# Side-chain recognition between a nanobody and RNA polymerase subunit epsilon

The target was DNA-directed RNA polymerase subunit epsilon from *Streptococcus sanguinis*.

Target sequence: MIYKVFYQETKERSPRREKTRALYLEIEAANELEGRIQARKLIEENTPYNIEFIELLSDKHLEYEKESGTFELTEF

Starting nanobody, numbered sequentially along the chain: ELQLVESGGGLVQAGGSLTVSCAASGFTFSSYTMGWSRQAPGKERELVAMILPDGTASYADTVEGRFTISRDNAKNTLYLQMNSLKPEDTAMYYCVAIERLRGGDFDDYDIYWGQGTQVTVSG

Modelled complex:
């Protein structure tokens, strides 16, 4: 399963706007929930990032992300 | 000017249900990823639900199975149906719009927030 993790490198925030980035993880898990838990753990153990959201990509959305030209799996 | 105006918050008993709404303007609503974030006093903000332009929804672990995000692109309106509410769901709920930025080496996004609507769940 491929998870898209929205994160921030710093906690710089305005009242109505914040900057966010994304990275992609390949996770082997029994279900979506377990995969999100493993993804969070990987980020928390390997980075100082603040996780905003973790999205499981469907096959359709994965193909869309690959066509963007910036898709690259992150490995720790 | 991008504007997000939440409404529908209030006081509800534990186990109850509530729907909050967000009226959006100043951008092409149907092309944006939208979401709901919440923040209780003294706690970090938590993005609880996200919905893609095609209607695909995602949820935080803390609300999955209880909350449903939906969108009405004809009315430029975002909804969050909250069921089986718990006291820990008490927070200011914010409509968010997620904009993908161009020109970076990475997928960069801006998240825009509305003013919020208060949801209070009494035990």
């Amino acid at each position: 399963m491929i998870y898209k993790v929205f994160y921030q490198e710093t906690k710089e925030r305005s009242p109505r706007r914040e900057k966010t980035r994304a990275l992609y993880l390949e996770i082997e898990a029994a279900n979506e929930l377990e995969g999100r838990i493993q993804a969070r753990k990987l980020i928390e153990e390997n980075t100082p990032y603040n996780i905003e959201f973790i999205e499981l990509l469907s096959d359709k959305h994965l193909e869309y992300e690959k066509e963007s030209g910036t898709f690259e799996l992150t490995e720790f | 000017e991008l504007q997000l105006v939440e409404s529908g918050g209030g006081l509800v008993q534990a186990g109850g249900s509530l729907t909050v709404s967000c009226a959006a303007s100043g951008f092409t609503f149907s092309s944006y990823t939208m979401g709901w974030s919440r923040q209780a006093p003294g706690k970090e903000r938590e993005l609880v639900a996200m919905i893609l332009p095609d209607g695909t929804a995602s949820y935080a672990d803390t609300v999955e199975g209880r909350f449903t995000i939906s969108r009405d692109n004809a009315k430029n309106t975002l909804y969050l149906q909250m069921n089986s509410l718990k006291p820990e769901d008490t927070a200011m709920y914010y409509c968010v719009a997620i904009e993908r930025l161009r020109g970076g080496d990475f997928d960069d996004y801006d998240i825009y927030w509305g003013q919020g609507t208060q949801v209070t769940v009494s035990g």

All structures and outcomes described here were computed, and none was measured experimentally.

## 1. I111→K

The binder mutation I111→K, in CDR3, left predicted affinity essentially unchanged. The starting design could not be placed reliably on the target, whereas in this variant K111 formed salt bridges with target E18 and E52, touched target T20, and shared a backbone hydrogen bond with E18. These plausible contacts brought no net gain, and the starting design remained the current lead.

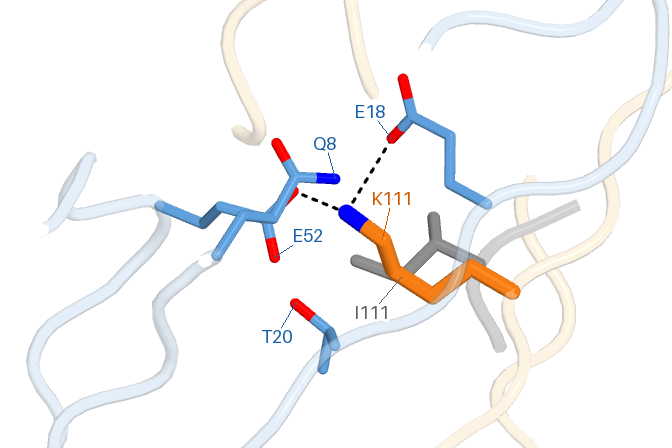
I111→K near target Q8, E18, T20 and E52, with the old side chain in gray, the new in orange and target residues in blue. The close-ups each come from a single predicted structure, whose polar contacts are dashed; the discussion ignores those that don't recur across predictions.

## 2. S58→Y/F106→W/Y109→H

The combination S58→Y/F106→W/Y109→H was disfavored by the calculation. It added an aromatic ring to CDR2 and exchanged two others in CDR3. Neither the variant nor the current lead had a dependable binding geometry, so contacts could not explain the decline.

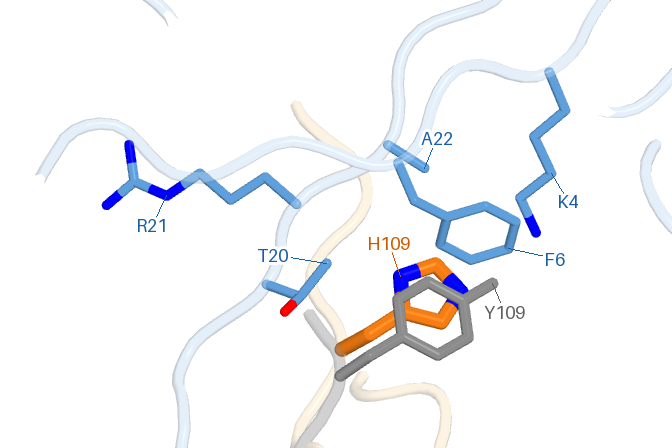
Y109→H with target K4, F6, T20, R21 and A22.

## 3. S58→M/Y59→W/Y109→D

Together, S58→M/Y59→W/Y109→D were predicted to be harmful. Two CDR2 side chains grew larger and more hydrophobic, while a CDR3 ring gave way to a carboxylate. The binder's placement remained uncertain, and no single mutation could be blamed.

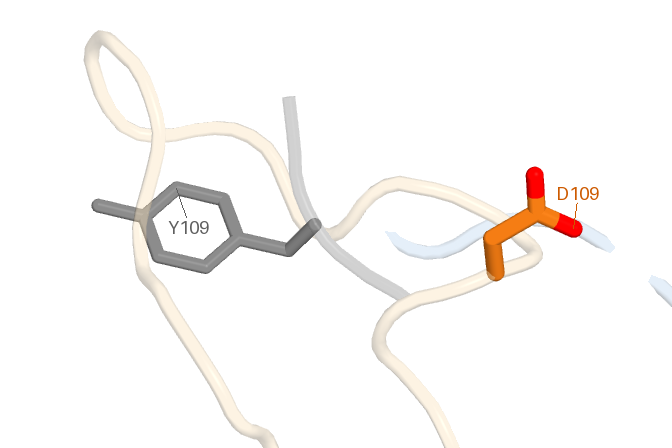
Y109→D, with the old binder laid onto the new pose and no target residue near enough to draw.

## 4. I111→Y

With I111→Y, predicted affinity stayed about the same. Tyrosine offered a flat ring and a hydroxyl in place of a branched aliphatic group, but the complex was still poorly defined. The starting design was kept.

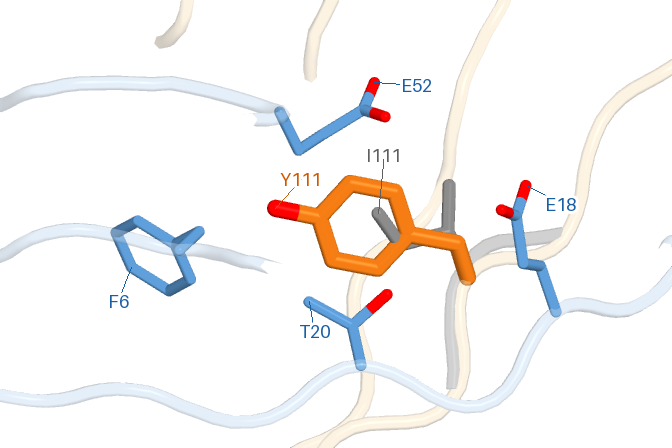
I111→Y beside target F6, E18, T20 and E52.

## 5. I111→W

The modelled interface improved with I111→W. Where isoleucine had given no reliable arrangement, tryptophan lay against target F6, T20 and E52, hydrogen-bonded to T20, and paired its backbone with that of target E18. Since neither lysine nor tyrosine had helped, the broad indole probably covered this partly aromatic, partly polar strand surface more effectively. The variant became the current lead.

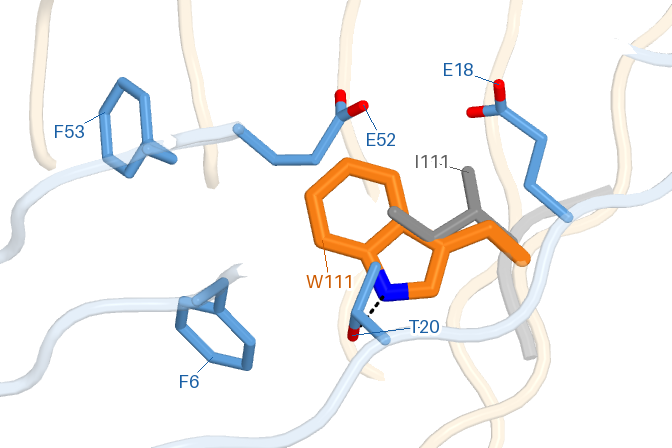
I111→W among target F6, E18, T20, E52 and F53.

## 6. F106→Y

The CDR3 mutation F106→Y was predicted to be harmless, though without benefit. Both rings rested against target R21, as aromatic faces often do against arginine. Elsewhere, binder R100 gained a hydrogen bond to target S68 and binder D107 lost its salt bridge with target K4. The added hydroxyl found no evident partner, and phenylalanine stayed.

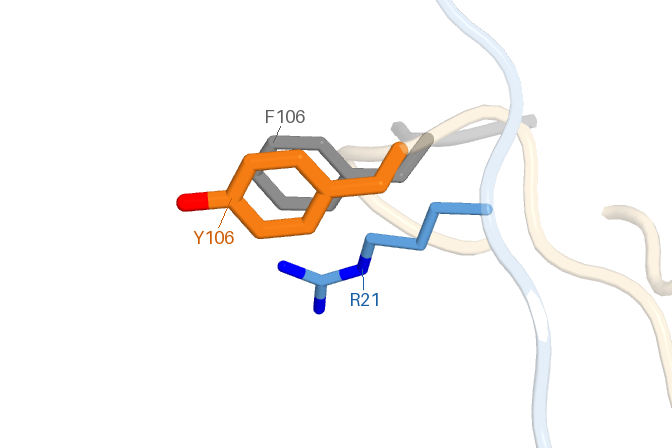
F106→Y next to target R21.

## 7. F106→Q

The calculation was likewise indifferent to F106→Q. Glutamine replaced the ring's contact with target R21 by a hydrogen bond to the same residue. Aromaticity therefore seemed dispensable as long as the side chain could still engage the arginine. The current lead was unchanged.

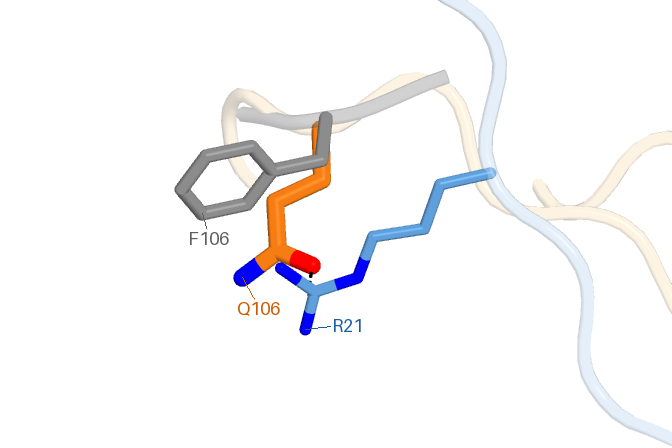
F106→Q next to target R21.

## 8. D107→F

In CDR3, D107→F was predicted to weaken binding. Aspartate had formed a salt bridge with target K4 and a hydrogen bond with target Y24, although it lay near the like charge of target E65. Phenylalanine kept the backbone hydrogen bond and packing with target A22 and leaned on Y24. Its ring apparently did not repay the lost polar interactions, even with the repulsion removed, and it was not retained.

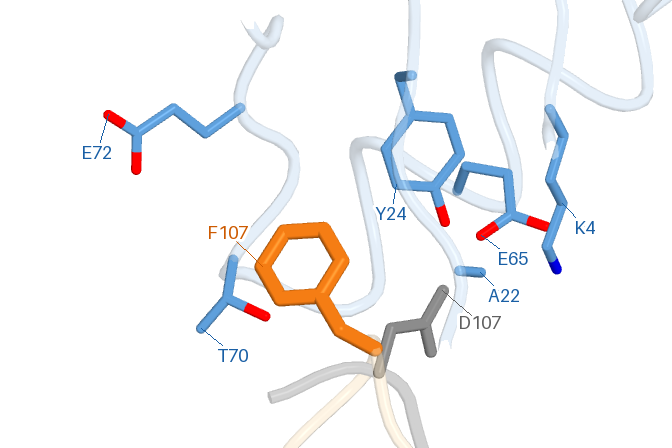
D107→F with target K4, A22, Y24, E65, T70 and E72.

## 9. M50→L/L52→R/F106→W

Predicted affinity hardly moved with M50→L/L52→R/F106→W. In CDR2, R52 preserved leucine's contact with target H61 and added salt bridges to target E55 and E65, but approached the positive target K4. Binder L50 still touched target F53 while giving up methionine's reach to target F6 and E55, and binder W106 stayed against target R21. Gains and losses may have cancelled, and none of the mutations was carried forward.

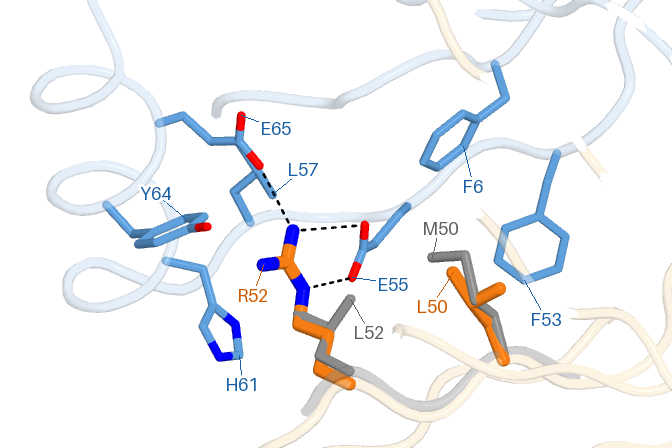
L52→R and M50→L near target F6, F53, E55, H61 and E65.

## 10. D54→N/D108→E/W111→Y

The modelled interface deteriorated with D54→N/D108→E/W111→Y. In the current lead, binder D54 formed a salt bridge with target K60 and a hydrogen bond with target H61, binder D108 paired with target R21, and the indole at 111 covered target F6, T20 and E52. The variant could no longer be positioned reliably. Loss of the tryptophan was a plausible cause, given variant 4, but the other mutations could have contributed.

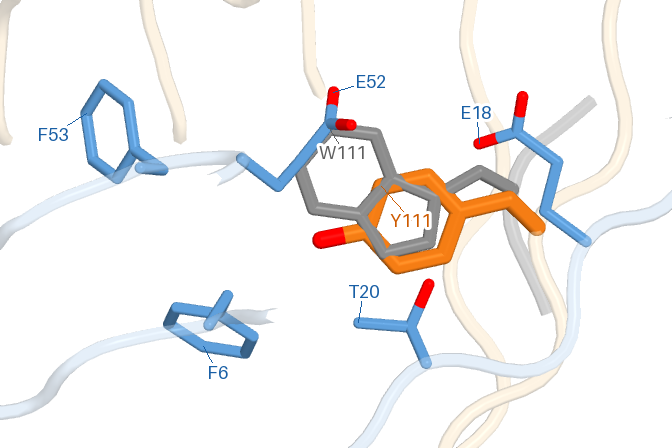
W111→Y among target F6, E18, T20, E52 and F53.

## 11. M50→V/S58→W/R100→L

Predicted affinity decreased sharply with M50→V/S58→W/R100→L. Binder M50 had reached target F6, F53 and E55, and binder S58 had also touched F53. Binder R100 had supplied a salt bridge to target E65 and a hydrogen bond to target T70, which a leucine side chain could not reproduce. No trustworthy arrangement emerged, and the effects of shortening, added bulk and lost charge could not be separated.

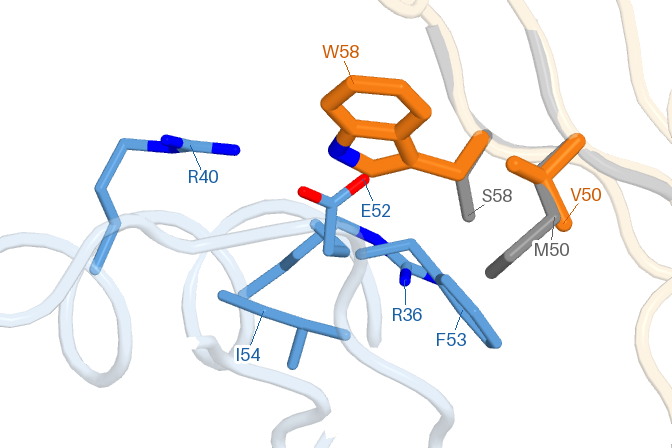
S58→W and M50→V with target R36, R40, E52, F53 and I54, the old binder laid onto the new pose.

## 12. D108→Q

The calculation probably disfavored D108→Q, though the result was uncertain. Aspartate's salt bridge with target R21 disappeared, and the neutral glutamine only grazed target K19, T20 and R21. The neighboring binder D107 also lost its contacts with target K4 and A22, suggesting that the charge pair helped seat this stretch of CDR3. Aspartate was kept.

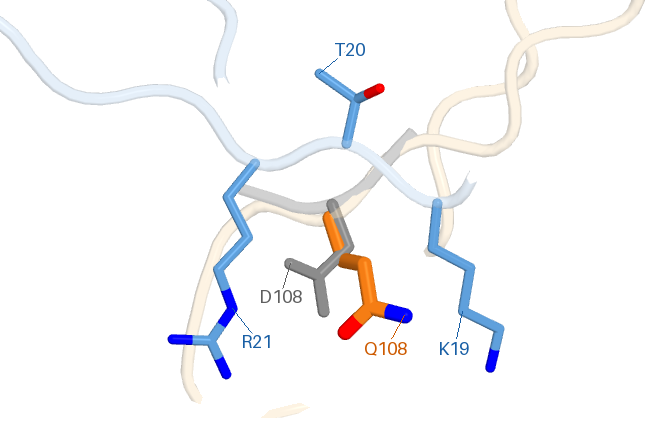
D108→Q beside target K19, T20 and R21.

## 13. D107→P

The mutation D107→P was predicted to strengthen binding greatly. Proline gave up the salt bridge with target K4 and the hydrogen bond with target Y24, but kept the backbone bond to target A22 and nestled against A22, Y24 and target T70. Elsewhere, binder R100 gained a hydrogen bond to target S68.

Relief of repulsion from target E65 could hardly be the whole explanation, because phenylalanine had removed that charge too. More likely, proline's compact ring fitted the site while restraining the loop in a shape suited to backbone pairing. This variant, carrying P107 and W111, became the current lead.

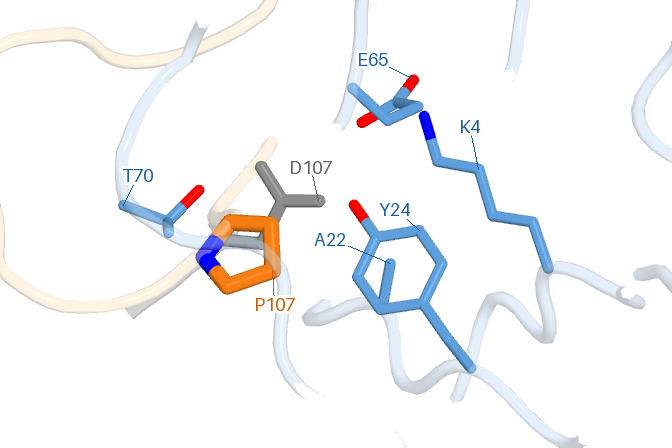
D107→P with target K4, A22, Y24, E65 and T70.

## 14. L52→Y/D105→S/D108→E

The set L52→Y/D105→S/D108→E was predicted to be harmless but no improvement. Binder Y52 kept the contact with target H61 and added packing and a hydrogen bond with target E55. Binder E108 preserved the salt bridge to target R21, while position 105 remained at the fringe of target T70. Losses elsewhere, including the salt bridge from binder E64 to target R36, may have offset the gains. The set was not adopted.

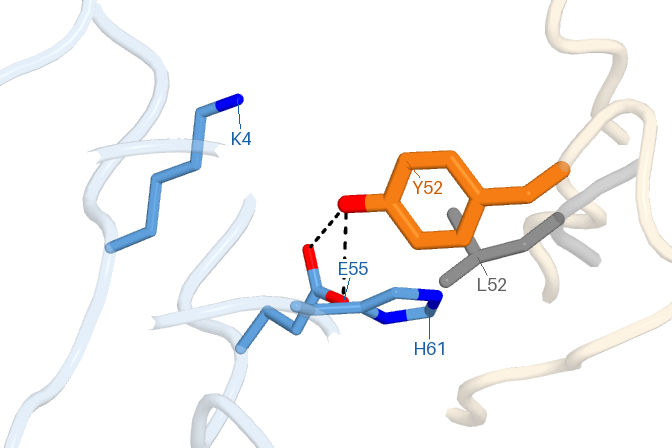
L52→Y near target K4, E55 and H61.

## 15. F106→G

With F106→G, the modelled interface deteriorated severely. The ring had lain against target R21, whereas glycine scarcely reached that residue or target T70. A new salt bridge from binder D105 to R21 did not compensate. As tyrosine and glutamine had been tolerated, the likely cost was having no side chain to engage the arginine, perhaps compounded by a more flexible loop.

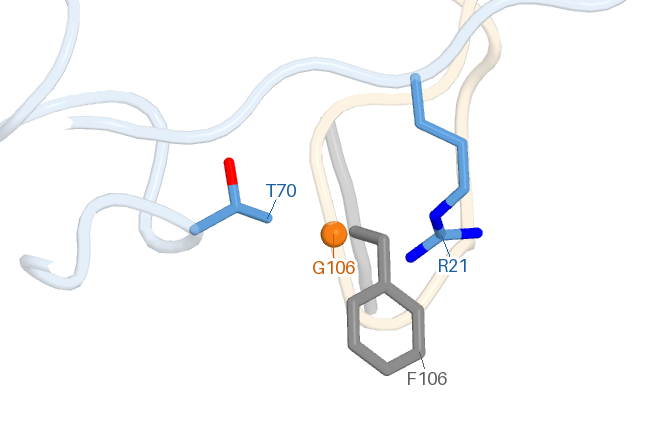
F106→G beside target R21 and T70.

## 16. D105→A

The mutation D105→A made no appreciable difference to predicted affinity. Aspartate and alanine alike only brushed target T70, suggesting that this carboxylate contributed little despite adjoining the sensitive positions 106 and 107. The current lead stood.

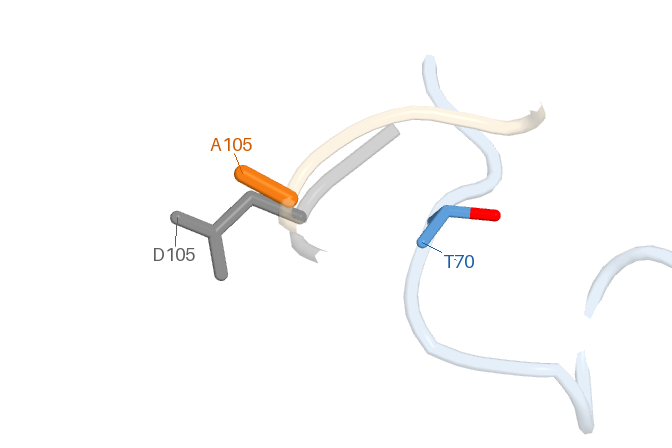
D105→A next to target T70.

## 17. L52→Y/S58→K/D105→S

Predicted affinity increased with L52→Y/S58→K/D105→S. Binder S58 had touched only target F53, but lysine extended along F53 and target E55, formed a salt bridge with E55, and hydrogen-bonded to the backbone of target L56. Binder Y52 again added a hydrogen bond to E55 while resting on target H61, and binder S105 stayed peripheral.

Variant 14 had shared Y52 and S105 without benefit, which pointed toward the lysine. That variant had also carried D108→E, however, so the comparison did not isolate K58. All three mutations entered the current lead.

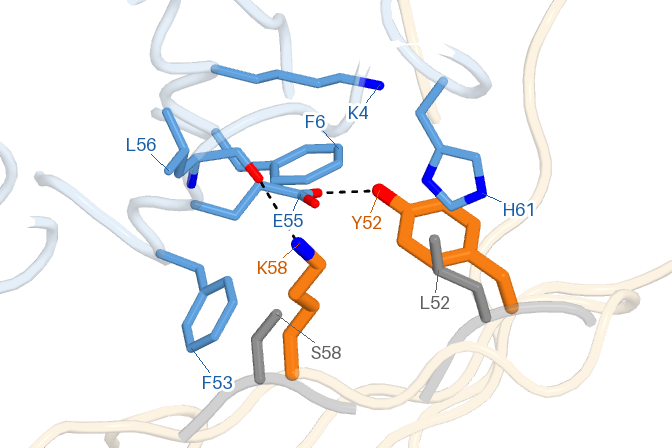
L52→Y and S58→K with target K4, F6, F53, E55, L56 and H61.

## 18. K58→L/G104→P/F106→T

The combination K58→L/G104→P/F106→T was strongly disfavored by the calculation. Leucine still lay against target F53 and E55, but lacked lysine's salt bridge and its hydrogen bond to target L56. Threonine made only glancing contact with target R21, much as glycine had. Position 104 stayed marginal to target T70, although proline may have strained the loop. Any of these changes could have contributed, and none was kept.

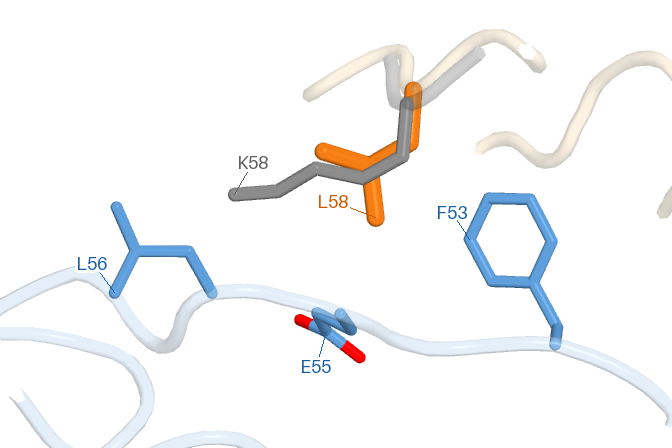
K58→L beside target F53, E55 and L56.

## The resulting design

The best design overall was variant 17, carrying L52→Y/S58→K/D105→S/D107→P/I111→W. Its interface was modelled with confidence, and the calculation favored it far above the start.

Final sequence: ELQLVESGGGLVQAGGSLTVSCAASGFTFSSYTMGWSRQAPGKERELVAMIYPDGTAKYADTVEGRFTISRDNAKNTLYLQMNSLKPEDTAMYYCVAIERLRGGSFPDYDWYWGQGTQVTVSG

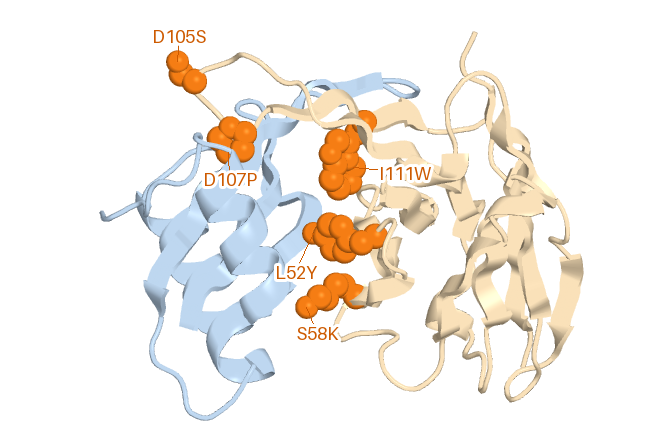
The whole final complex, with the target in pale blue, the binder in pale orange and side chains that differ from the start as orange spheres.

## What the target wanted from a binder

The predictions favored a binder whose CDR3 and adjoining framework paired backbone to backbone with target R16, E18, T20 and A22. The clearest individual preferences were for a broad indole at binder position 111, over target F6, T20 and E52, and a compact, rigid proline at 107, against target A22, Y24 and T70. Target R21 was best served by an aromatic or long polar side chain at binder position 106 and probably an acid at 108.

In CDR2, the favored combination placed tyrosine at 52 and lysine at 58 around target E55, with binder M50 against target F6 and F53. Complementary charges joined binder D54 to target K60, binder R100 to target E65, and framework D61 and E64 to target R36, while binder Y109 contacted target K4, F6 and T20. None of these positions was tested alone.

The changes to avoid, according to the predictions, were glycine at binder position 106, phenylalanine at 107 and probably loss of the charge at 108. Combinations that replaced binder R100, Y109 or W111, or put a large uncharged residue at 58, also fared poorly. Extra salt bridges did not guarantee a gain, and the largest predicted improvement came from giving one up for a side chain that appeared to fit better.